The target is N-acylglucosamine-6-phosphate 2-epimerase from an unclassified Ferrovum, possibly a single domain of the protein. The site consists mostly of loops and neighbouring strands, where nonpolar side chains lie among acidic ones. The binder is a nanobody, and both chains are numbered sequentially. All structures and binding effects described here are computed, not measured.

Target sequence: MLVSTFMVGIHHLNDAKLARQHGAQLIEAIHPTDSQSCMSLSELRLITKEFEDVCPVGAFCGEIPLESARWIEAIETLSAAAVDIIMLPIRPPGNLVSVLADTSHLTDLYPTCAVINPDHLPTELSMETLIAAIGGCHWMGICIELDHTLNEAELRALQGWIELIHESDLMAGLSVKQRDEELNTLEADFIRLPLAQLIS

Starting nanobody: EVQLVESGGGLVQPGGSLRLSCVGSGRFKYAYSTGWYRQAPGQEPEFLARIENVRTIRYADSVKGRFTISRDLAKSTVYLQMDYLKPEDTAVYYCNAKRFFSDDEAWGQGTQVTVSS

The first step, V54F/R99I/F100I, alters CDR2 and CDR3. Binder Val54 rests on target Tyr110, Arg99 touches Met171 and pairs with Asp189, and Phe100 lies against Pro56, Ile85 and Met140. The combination is predicted to be tolerated, with no gain, and the start remains the running best. Phe54 adds target Pro111, Ile100 shifts toward Leu26 and Met171, and Ile99 makes no lasting contact. Binder Arg27 takes over the salt bridge to Asp189, perhaps offsetting that loss.

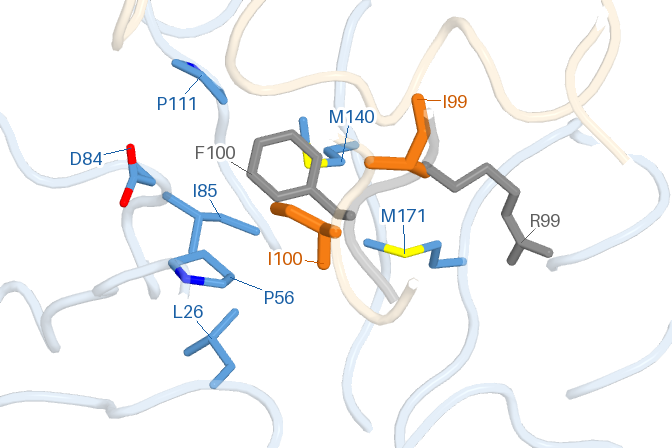
F100I and R99I near target Leu26, Ile85 and Met171, with old side chains gray, new ones orange and target residues blue. Here and below, any dashes link polar atoms that lie close in one sampled model; a bond that most other predictions lack is treated as absent in the text.

F101Q replaces a CDR3 ring that packs against target Leu26, Ile85, Met140, Met171 and Phe190, while its backbone hydrogen-bonds to Thr5. The variant is predicted to bind worse. It has no reliable modelled placement, so its contacts are unknown, but glutamine probably cannot cover this nonpolar patch as a ring does.

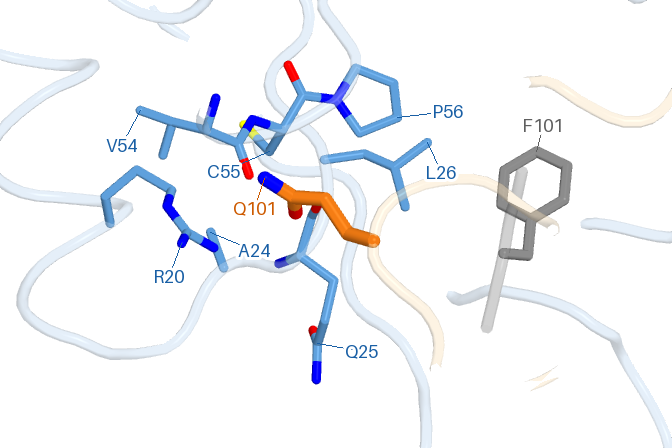
F101Q, overlaid on the earlier pose, with target Gln25, Leu26 and Pro56.

R99E reverses the charge of the binder residue that touches target Met171 and pairs with Asp189. It comes out ahead in the prediction and becomes the running best. Glu99 only grazes Met171, on which binder Arg27 now settles. The contacts do not explain the gain, but the original salt bridge appears dispensable.

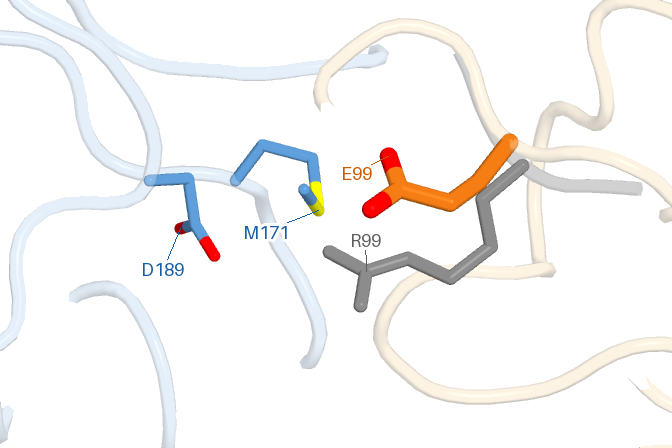
R99E beside target Met171 and Asp189.

F100Y adds a hydroxyl to the binder ring lying on target Pro56, Asp84, Ile85 and Met140. The modelled interface is essentially unchanged, and the mutation is not kept. Tyrosine covers much the same nonpolar surface, and its hydroxyl finds no steady partner.

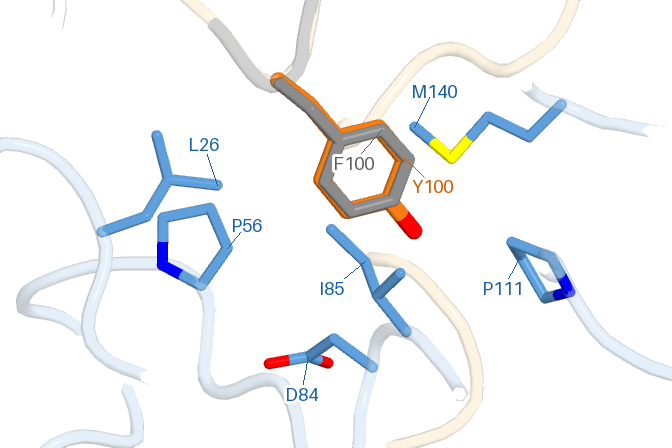
F100Y among target Pro56, Asp84, Ile85 and Met140.

Y32W/V54I/F100Y pairs that mutation with changes to binder Tyr32, which contacts target Pro56 and Asp84 from CDR1, and binder Val54, which brushes Val83, Tyr110 and Pro111. The variant scores level with the running best and is set aside. Trp32 spreads along the target loop from Glu52 to Pro56 and hydrogen-bonds to Asp84, Tyr100 bonds to the Asp84 backbone, and Ile54 rests on Tyr110. Why these added contacts bring no benefit is unclear.

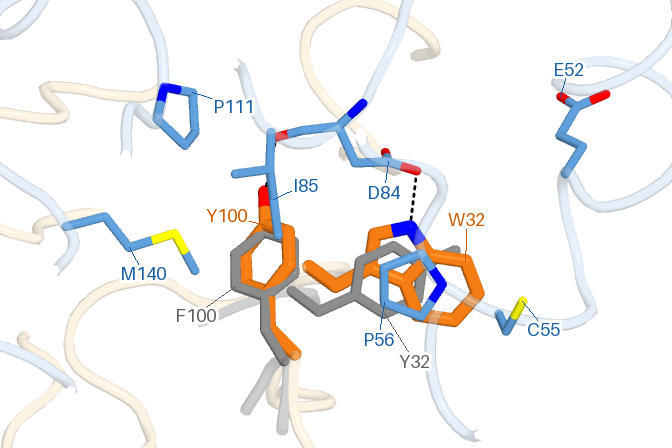
F100Y and Y32W with target Cys55, Pro56, Asp84 and Ile85.

F101L puts an aliphatic side chain in place of the binder ring on target Leu26, Ile85, Met140, Met171 and Phe190. The modelled interface deteriorates sharply, and again no trustworthy pose emerges. Since both leucine and glutamine fall short, the patch probably needs the size and flat shape of a ring, beyond mere hydrophobicity.

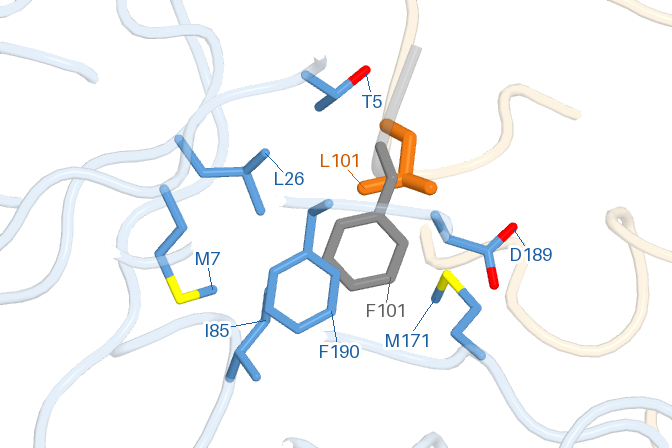
F101L with target Leu26, Ile85, Met171 and Phe190.

In Y30N/R58P/E99T, the outgoing binder residues are Tyr30, which lies on target Trp139 and Met140, Arg58, which pairs with Asp53, and the loosely engaged Glu99. The set is predicted to be damaging. Asn30 hydrogen-bonds to target His138 and the Trp139 backbone, but neither Pro58 nor Thr99 holds a contact. The lost salt bridge and proline's backbone constraint are plausible causes, though neither is isolated.

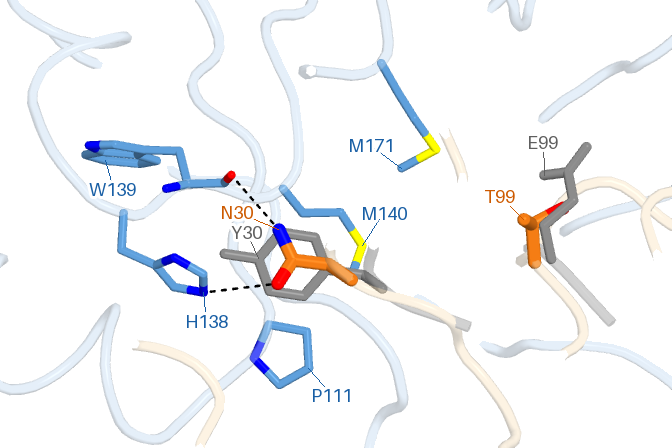
Y30N and E99T with target His138, Trp139, Met140 and Met171.

Y30S removes only the CDR1 ring that rests on target Trp139 and Met140. The prediction hardly moves, and the running best stands. Ser30 still touches Met140, and binder Arg55 gains a hydrogen bond to the target's Ala80 backbone. The ring seems unnecessary.

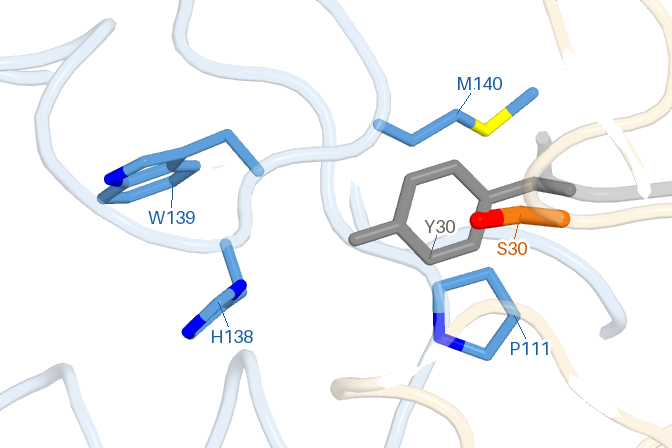
Y30S beside target Trp139 and Met140.

Y30Q exchanges the same ring on target Trp139 and Met140 for a flexible amide. This design scores above the running best and replaces it. Like serine, Gln30 retains only Met140, while binder Phe101 loses touch with Ile85, so the contacts leave the advantage unexplained.

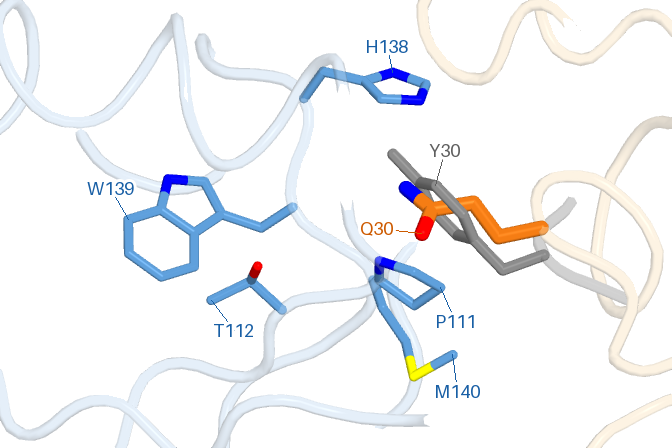
Y30Q near target His138, Trp139 and Met140.

The next step is E52K/F100Y. Binder Glu52 sits close to the like-charged target Asp53, and Phe100 contacts Pro56, Ile85, Pro111 and Met140. The pair is predicted to be advantageous and is carried forward. Lys52 forms a salt bridge with target Asp84, and Tyr100 hydrogen-bonds to that residue's backbone. Because F100Y alone was neutral in an earlier background, trading repulsion for attraction is the likelier cause, although the two mutations may cooperate.

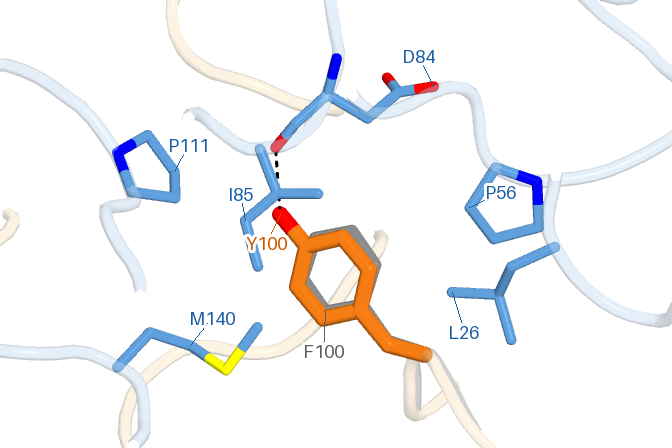
F100Y with target Pro56, Asp84, Ile85 and Met140.

Y32W/V54I/D103P changes binder Tyr32, on target Pro56 and Asp84, binder Val54, on Tyr110, and Asp103, which has no stable partner. The modelled interface improves, and all three mutations stay. The nanobody shifts: Trp32 covers target Asp53 through Pro56, Ile54 fits among Ala82, Val83, Asp84, Tyr110 and Pro111, and Pro103 skims Gln25. Binder Arg50 now pairs with target Glu52 and Asp53. Y32W and V54I brought no gain in their earlier combination, so any benefit from them may depend on Pro103 or on intervening changes such as Lys52.

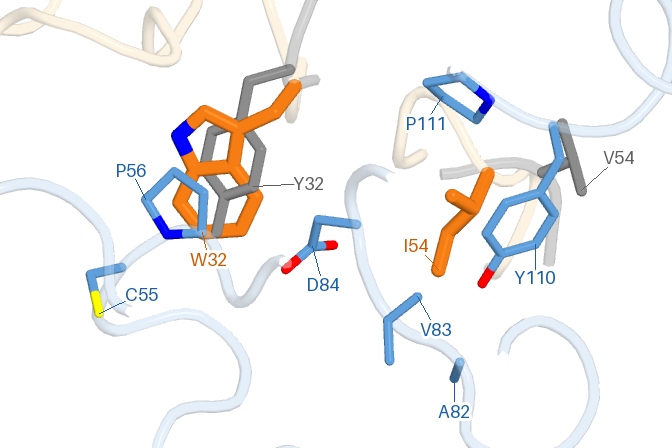
Y32W and V54I with target Pro56, Ala82, Asp84, Tyr110 and Pro111.

K98R/E99F/D104N acts on a lightly engaged part of CDR3, where Lys98 just reaches target Asp53 and neither Glu99 nor Asp104 holds a contact. The variant is predicted to bind better and becomes the running best. Arg98 hydrogen-bonds to the backbone of target Asp53 and Val54, the backbones of Phe99 and Tyr100 bond to Gln25, and Trp32 bonds to Asp84. Asn104 remains unengaged. These bonds may help, as may shedding negative charge near an acidic surface, but the credit cannot be divided.

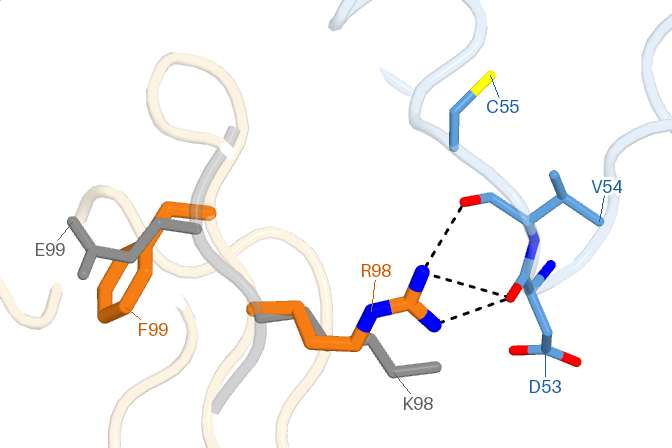
K98R and E99F with target Asp53, Val54 and Cys55.

Q30S/R98A/P103E replaces binder Gln30, which now bonds to the target's Met140 backbone and touches Met171, Arg98, which holds the Asp53 and Val54 backbone, and Pro103, which grazes Thr5 and Gln25. It falls far behind in the prediction. Ser30 keeps Met171 but not the hydrogen bond, Ala98 has no steady contact, and Glu103 only skims Gln25. Binder Trp32 also loses part of its hold. Removing arginine probably loosens the grip on this loop, though the other mutations may contribute.

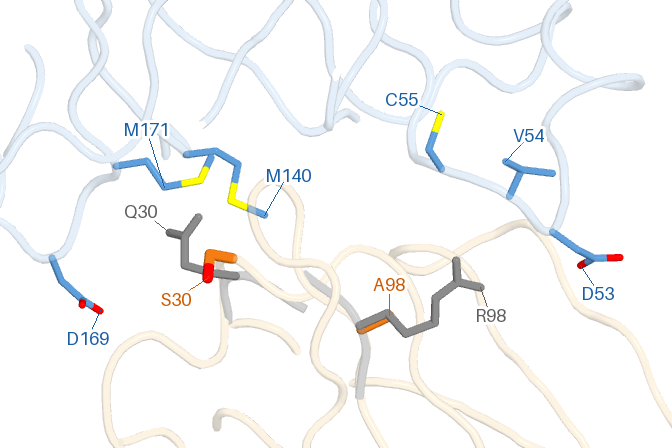
Q30S and R98A with target Asp53, Val54, Met140 and Met171.

R58I/R98K/F99L alters binder Arg58, paired with target Asp53, Arg98, bonded to the Asp53 and Val54 backbone, and Phe99, whose backbone meets Gln25. The result scores below the running best. Ile58 touches target Glu52 but cannot form a salt bridge, Lys98 bonds only to Asp53, and Leu99 preserves the Gln25 bond. Binder Trp32 loses its bond to Asp84, and Arg50 its pairing with Glu52. A thinner polar network is the likely cost.

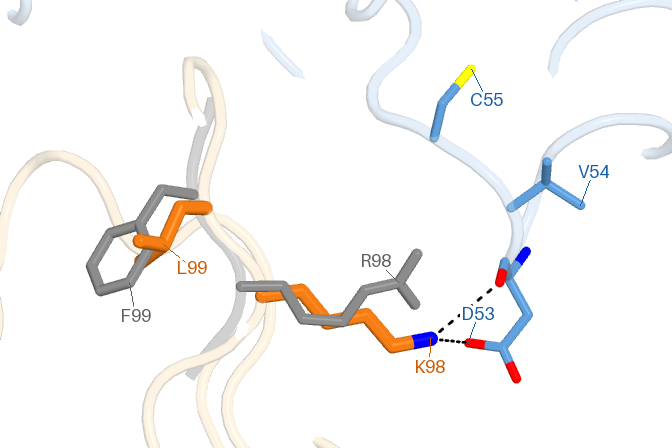
R98K and F99L with target Asp53, Val54 and Cys55.

W32H shrinks the binder ring that spans target Asp53 through Pro56 and hydrogen-bonds to Asp84. The mutation is predicted to be damaging. His32 reaches only Pro56, binder Arg50 loses its salt bridges, and Arg98 releases the Asp53 backbone, despite new CDR1 contacts elsewhere. In this pose, the broad indole appears to support its neighbours' interactions as well as its own.

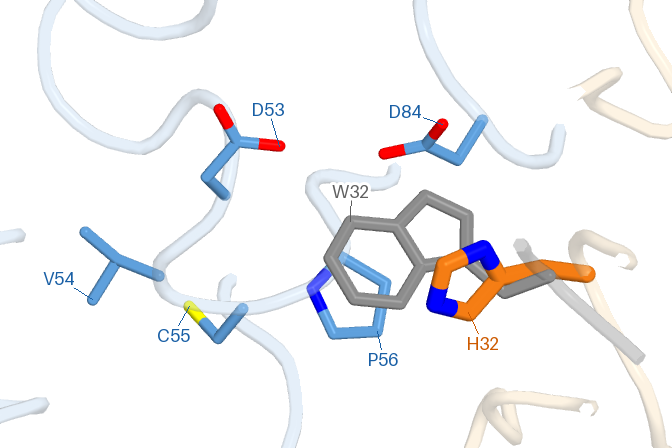
W32H with target Asp53, Val54, Cys55, Pro56 and Asp84.

The best design overall is the one reached with K98R/E99F/D104N. It differs from the start by Y30Q/Y32W/E52K/V54I/K98R/R99F/F100Y/D103P/D104N and is predicted to bind far better, with a confidently modelled interface.

Final nanobody: EVQLVESGGGLVQPGGSLRLSCVGSGRFKQAWSTGWYRQAPGQEPEFLARIKNIRTIRYADSVKGRFTISRDLAKSTVYLQMDYLKPEDTAVYYCNARFYFSPNEAWGQGTQVTVSS

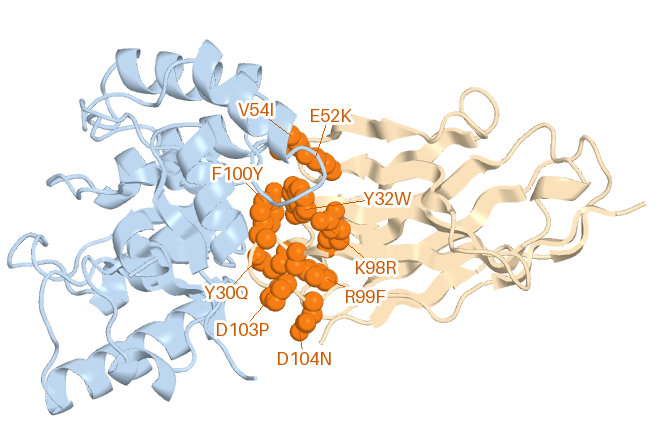
The final complex, with the target pale blue, the binder pale orange and side chains that differ from the start as orange spheres.

The predictions favor an aromatic core bordered by positive charge. Binder position 101 wants phenylalanine against target Leu26, Met171 and Phe190, and position 32, in the final pose, wants tryptophan along the Asp53 to Pro56 loop. Tyrosine at 100 covers Pro56, Ile85 and Met140 while bonding to the Asp84 backbone, and isoleucine at 54 fits beside Tyr110 and Pro111, though neither has shown a gain alone.

Around this core, the favored design sets binder Arg50 and Arg58 against target Asp53, Lys52 against Asp84, Arg27 against Asp189 and Lys29 against Asp169. Binder Arg98 and Gln30 hydrogen-bond to the target backbone. Position 99 contributes through its own backbone and needs no positive charge.

The predictions argue against smaller side chains at binder positions 101 and 32. Less directly, since those mutations came in groups, they also argue against an acid at 52 and against giving up the arginines at 58 and 98.